Fitting a nanobody to a MarR family regulator

How does a binder grip a surface where bulky, greasy side chains sit right beside groups that need hydrogen bonds? That is the problem at this largely helical site on a MarR family transcriptional regulator, which mixes tryptophan, tyrosine, leucine and methionine with amides and charges.

Here is the target: MKPRDVDPTDVRVLERNYDYAQKNVWLLAMWYECETKRMVELLAKHGIELSRNDRRQFGAYYRSLQRSREM

And here is our starting nanobody: EVQLLESGGGEVQPGGSLRLSCAASGFTISGYNTSWYRQAPGKQREWVSHISPRGRIKYAESVKGRFTISRDNAKNTLYLQMSSLRAEDTAVYYCARHIIDGGYISTVWGQGTLVTVKP

The two are predicted to dock like this:
């Protein structure tokens, strides 16, 4: 078995993979074998908007991460 | 050569049960992210359930509590036990193996097995 990359280097790759996960951040996190909050951090780092469903659970956290970067 | 072969589909009454099997060849099923998906006529293929190499399991909300994913590593086979079936569960069910190839998620699909829940 090969280790999986946890932090992809290309925003287009992460966007495509999020779309492929039907914009479900927890499914994307399962594929990357990381915690869902870690995946939310990666999406925020790359400026990728959460789907409506993911915002219901992680929207406040996501917005706090974006505000921290602006400061 | 990587192949996935689904079986176990059929017709069932509402409230009934079916067990789907997905025989894998060309790779060891426990070493990869594997999933069940389904596709009803005229709809997008939708994710149903997932099991990771480490055994983390997740379900779509629409099937949680009714469907159980499992695997038998000795038989190199993925299973989906379906219970309390409803008309909206009618679809072709696919098993899938996911890898990251060049950074992108890449998927190998089986041929599908039809599940029909009749009123």
């Amino acid at each position: 078995m090969k280790p999986r990359d946890v932090d992809p280097t290309d925003v287009r790759v992460l966007e495509r993979n999020y779309d492929y996960a039907q914009k479900n951040v927890w499914l994307l996190a399962m594929w990357y074998e990381c915690e869902t909050k870690r995946m939310v951090e990666l999406l925020a780092k790359h400026g990728i908007e959460l789907s409506r469903n993911d915002r219901r659970q992680f929207g406040a956290y996501y917005r706090s991460l974006q505000r921290s970067r602006e400061m | 050569e990587v192949q996935l072969l689904e079986s176990g589909g059929g017709e069932v009454q509402p409230g009934g049960s079916l067990r789907l099997s997905c025989a894998a060849s060309g790779f060891t099923i426990s070493g990869y992210n594997t999933s069940w998906y389904r596709q009803a006529p005229g709809k997008q293929r939708e994710w149903v359930s997932h099991i990771s190499p480490r055994g983390r399991i997740k379900y779509a909300e629409s099937v949680k509590g009714r469907f159980t994913i499992s695997r038998d590593n000795a038989k190199n086979t993925l299973y989906l036990q379906m219970s309390s079936l409803r008309a909206e569960d009618t679809a072709v069910y696919y098993c899938a193996r996911h890898i990251i190839d060049g950074g992108y998620i890449s998927t190998v699909w089986g041929q599908g097995t039809l599940v029909t829940v009749k009123p």

The structures are computed rather than measured, so take every effect on binding as a prediction. Numbering runs sequentially along each chain, not by an antibody scheme.

At the outset, all three binding loops, CDR1 to CDR3, meet at target Trp31. CDR3 also reaches target Arg16, Asn17 and Tyr20, while CDR2 and the framework cover target Trp26, Leu27 and Met30. We compare each variant with the incumbent, the best design so far.

1. Carrying Ile105Trp, the binder is predicted to attach less firmly. The CDR3 isoleucine nestles against target Asn17, Tyr20 and Trp31, while its backbone hydrogen-bonds to Arg16 and Asn17. Tryptophan yields no reliable placement, so crowding is only a guess.

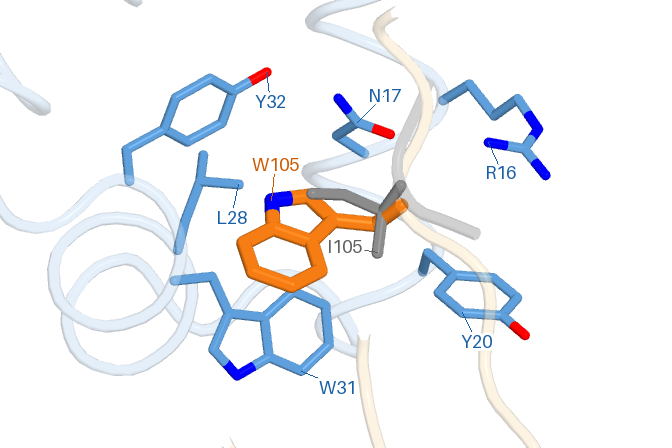
Ile105Trp, with the old side chain gray, the new one orange, and target residues including Asn17, Tyr20 and Trp31 blue. In every panel, a dashed line is a polar contact in that particular model; some don't hold up in repeat predictions, and the text doesn't count them.

2. Applied to the incumbent, Ile105Tyr disfavors predicted binding. Again the model cannot settle on an arrangement. Two aromatic rings have now fared poorly, suggesting that this space suits a more compact side chain. Isoleucine stays.

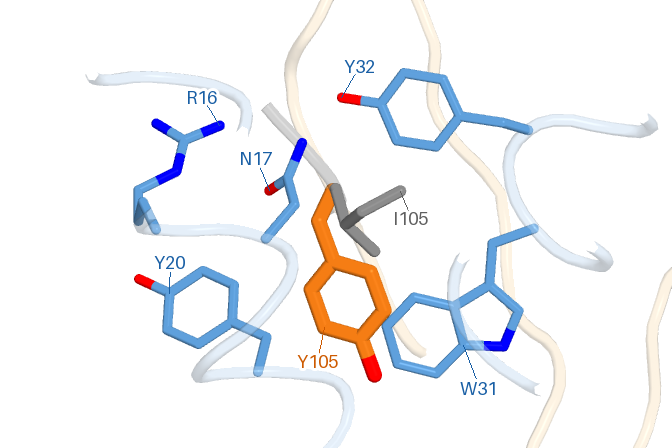
Ile105Tyr beside target Asn17, Tyr20 and Trp31.

3. In the Ser35Thr variant, modelled recognition of the target is intact. Either CDR1 residue only grazes target Trp31. Binder His50 loses its hydrogen bond to that tryptophan at no evident net cost, but with nothing gained, serine remains.

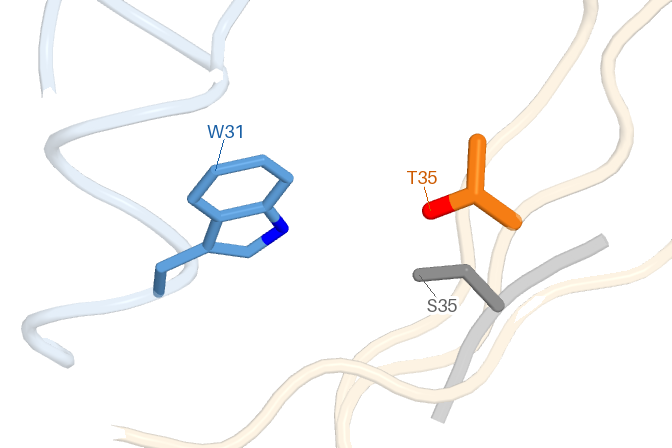
Ser35Thr beside target Trp31.

4. With Arg56His in place, the binder is expected to roughly match the incumbent. In CDR2, arginine rests on target Met30 and hydrogen-bonds to the backbone of Cys34, whereas histidine merely brushes Met30. Those arginine contacts seem to add little, though the swap is not kept.

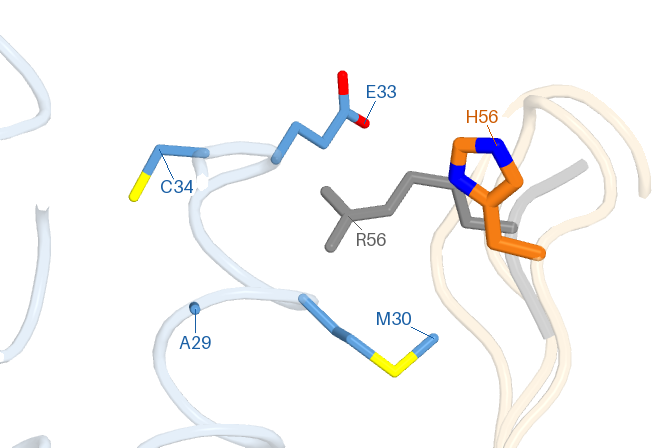
Arg56His near target Met30 and Cys34.

5. Carrying Asn33His, the binder is predicted to attach about as firmly. Both CDR1 residues lie against target Trp31, and a hydrogen bond moves from the backbone of Trp31 to that of target Met30. It looks like an even trade, and the incumbent stands.

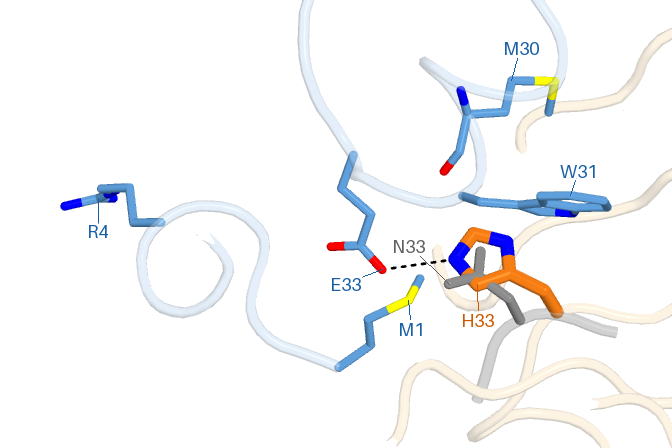
Asn33His near target Met30, Trp31 and Glu33.

6. Applied to the incumbent, Ile100Pro disfavors computed binding. This CDR3 isoleucine leans on target Tyr32. Proline restricts the backbone and might distort the loop, but we have no trustworthy structure to check, and the swap is dropped.

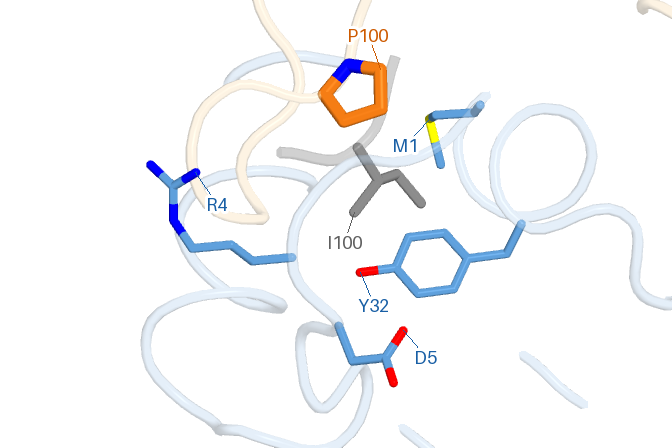
Ile100Pro near target Arg4 and Tyr32.

7. In the Ser106Thr variant, predicted recognition is better, giving us a new incumbent. Neither residue touches the target consistently, so contacts do not explain the gain. Perhaps the branched threonine steadies CDR3.

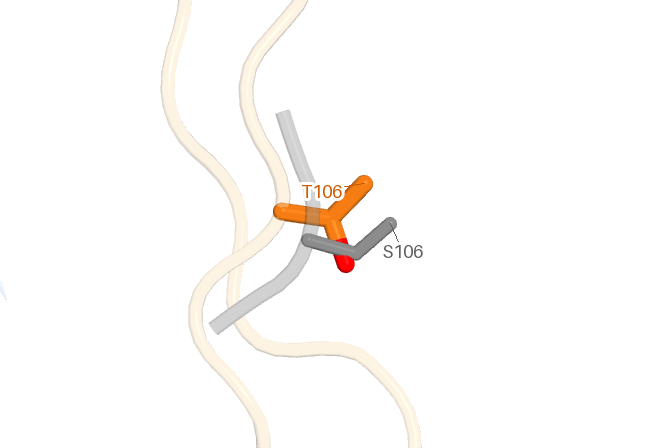
Ser106Thr, with no target residue close enough to draw.

8. With Lys58Leu in place, the binder is predicted to outperform the incumbent. Both CDR2 residues press against target Trp26 and Met30, but leucine covers this greasy patch without bringing a charge, which plausibly helps. The swap carries forward, despite a lost salt bridge between binder Arg54 and target Glu33.

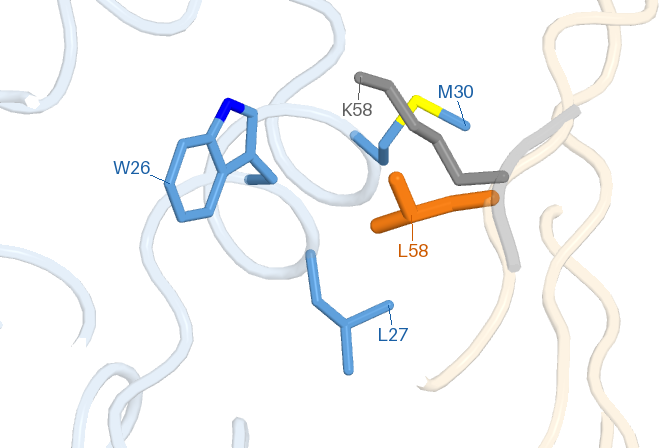
Lys58Leu beside target Trp26, Leu27 and Met30.

9. Carrying Leu58Phe, the binder is expected to attach far less firmly. Phenylalanine meets the same target residues, Trp26 and Met30, so the contacts alone do not explain the drop. Shape probably matters as well as greasiness, with a rigid ring fitting poorly. We keep leucine.

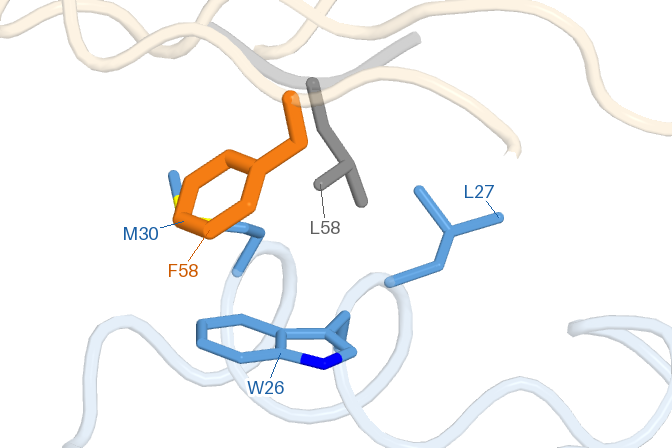
Leu58Phe beside target Trp26, Leu27 and Met30.

10. Applied to the incumbent, Gly103Val disfavors modelled binding. Valine preserves the backbone hydrogen bond to target Asn17 and adds contact with target Val13, while binder Ile100 shifts from target Met1 to Arg4. Added contact is no guarantee, then. CDR3 may need the backbone freedom of glycine, which stays.

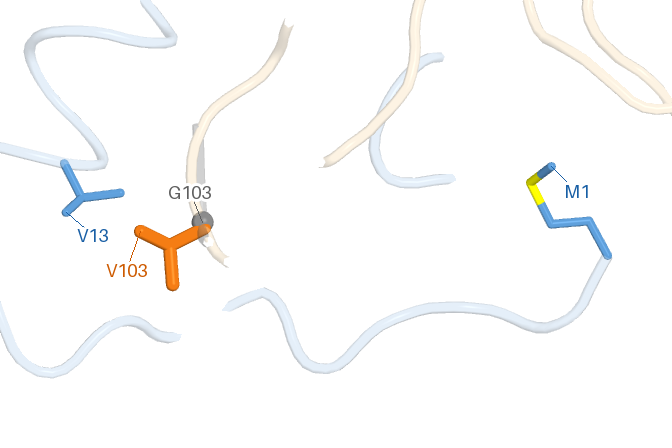
Gly103Val near target Met1 and Val13.

11. In the Thr107Pro variant, predicted recognition is essentially intact. Proline still lies against target Tyr20 but lacks the CDR3 threonine's hydrogen bond to it. Binder His98 now touches and hydrogen-bonds to that tyrosine, possibly compensating. Elsewhere, binder His50 gains contact with target Trp31, and binder Ile100 leaves target Met1. The incumbent holds.

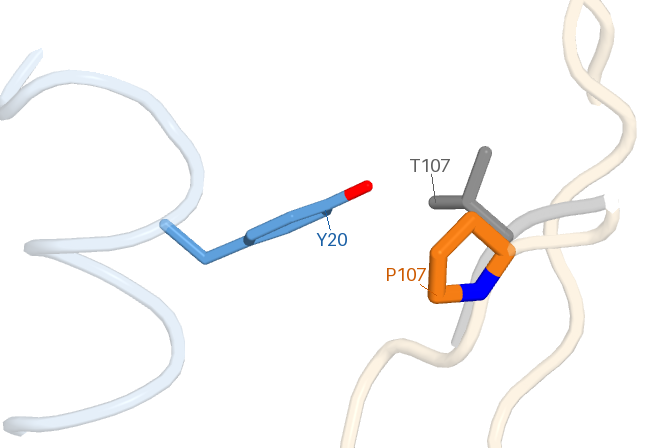
Thr107Pro beside target Tyr20.

12. With His98Glu in place, the binder outperforms the incumbent in the prediction. Histidine at this CDR3 position simply rests against target Trp31. Glutamate keeps that contact and adds a hydrogen bond, a carboxylate being a good acceptor for the indole NH. That likely explains the gain, even as binder Ile100 loses touch with target Met1. We adopt the swap.

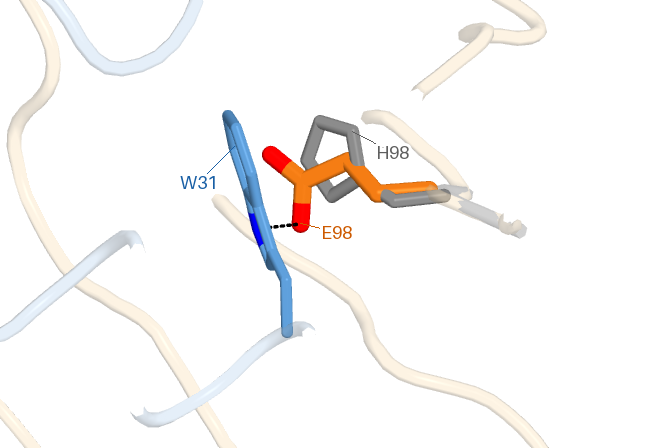
His98Glu beside target Trp31.

13. Carrying Asn33Thr, the binder is predicted to attach far less firmly. The incumbent's asparagine sits against target Trp31, which threonine scarcely reaches, and binder Trp47 in the framework loses a backbone hydrogen bond to target Gln22. Both losses may contribute, and the swap is discarded.

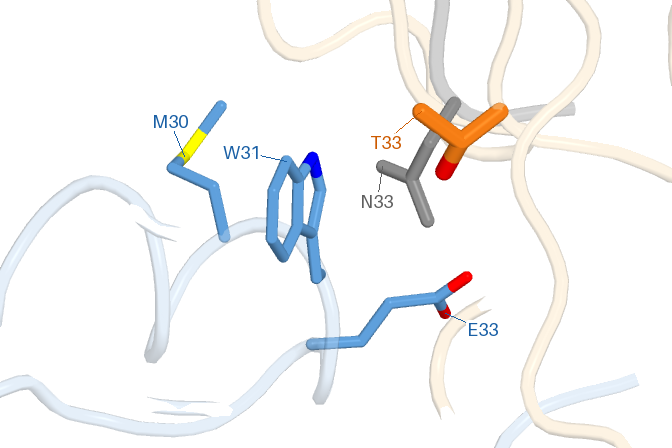
Asn33Thr near target Met30, Trp31 and Glu33.

14. Applied to the incumbent, Asn33Val strongly disfavors computed binding. Valine does maintain contact with target Trp31, but the binder shifts on the target. Threonine and valine both branch next to the backbone, a shape this position appears to tolerate badly. The incumbent is unchanged.

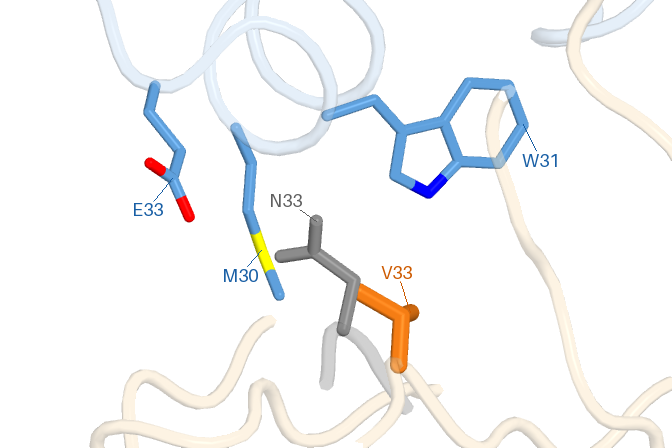
Asn33Val near target Met30, Trp31 and Glu33.

15. In the Asn33His variant, made now on the current incumbent, predicted recognition is better. Histidine retains asparagine's contact with target Trp31 and also touches and hydrogen-bonds to target Glu33. This swap was neutral earlier, so the three adopted since may have changed how the ring can sit. This time it carries forward.

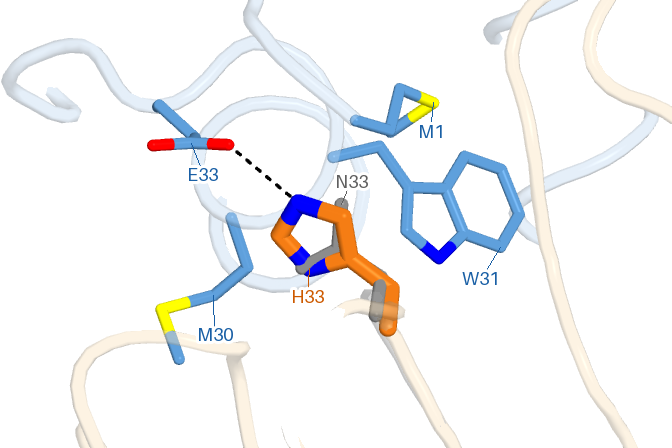
Asn33His near target Met30, Trp31 and Glu33.

16. With Thr107Ile in place, the binder is expected to roughly match the incumbent. The hydrogen bond to target Tyr20 gives way to a glancing touch, while binder Ile100 gains contact with target Trp31. As with proline, the hydroxyl looks dispensable, but threonine is retained.

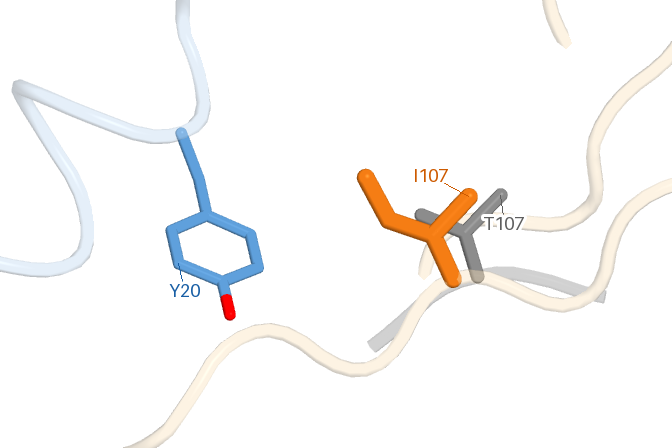
Thr107Ile beside target Tyr20.

17. Carrying Arg56Lys, the binder is predicted to attach with about equal firmness. Both long, positive side chains lie along target Met30, which fits the tolerance we saw with histidine. Arginine remains.

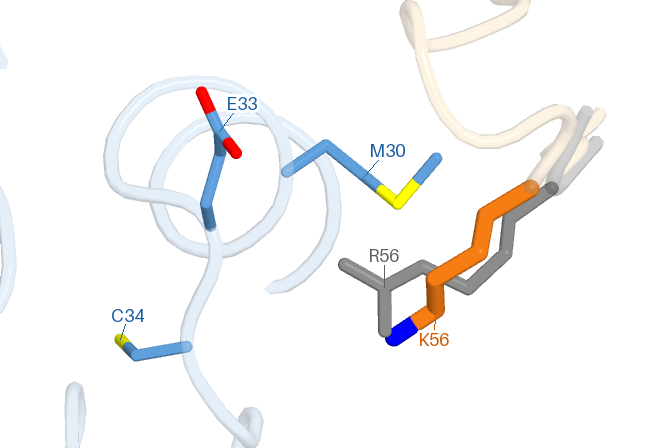
Arg56Lys near target Met30, Glu33 and Cys34.

The best design overall is Asn33His + Lys58Leu + His98Glu + Ser106Thr, and its predicted binding is far better than that of the start.

Here is its sequence: EVQLLESGGGEVQPGGSLRLSCAASGFTISGYHTSWYRQAPGKQREWVSHISPRGRILYAESVKGRFTISRDNAKNTLYLQMSSLRAEDTAVYYCAREIIDGGYITTVWGQGTLVTVKP

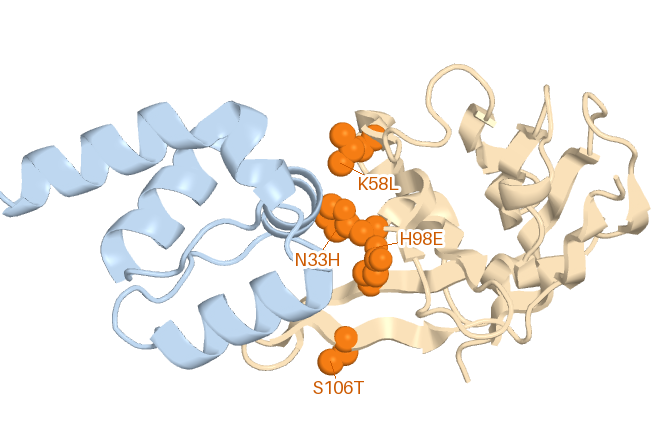
The final complex, with the target pale blue, the binder pale orange and the swapped side chains as orange spheres.

So what does this target want? The predictions favor surrounding target Trp31 with side chains that both touch it and make a hydrogen bond: glutamate at binder position 98, bonding to the tryptophan itself, and histidine at 33, reaching target Glu33. Over target Trp26, Leu27 and Met30, they favor an aliphatic leucine at binder position 58, alongside binder Trp47 and His50. In CDR3, they favor keeping Ile100 against target Tyr32, keeping Gly103 and Ile105 with their backbone bonds to target Asn17, and placing threonine at 106, for reasons that remain unclear.

Binder positions 35, 56 and 107 tolerate the swaps tried. What the predictions advise against is an aromatic ring at 58 or 105, threonine or valine at 33, proline at 100, and valine in place of the glycine at 103.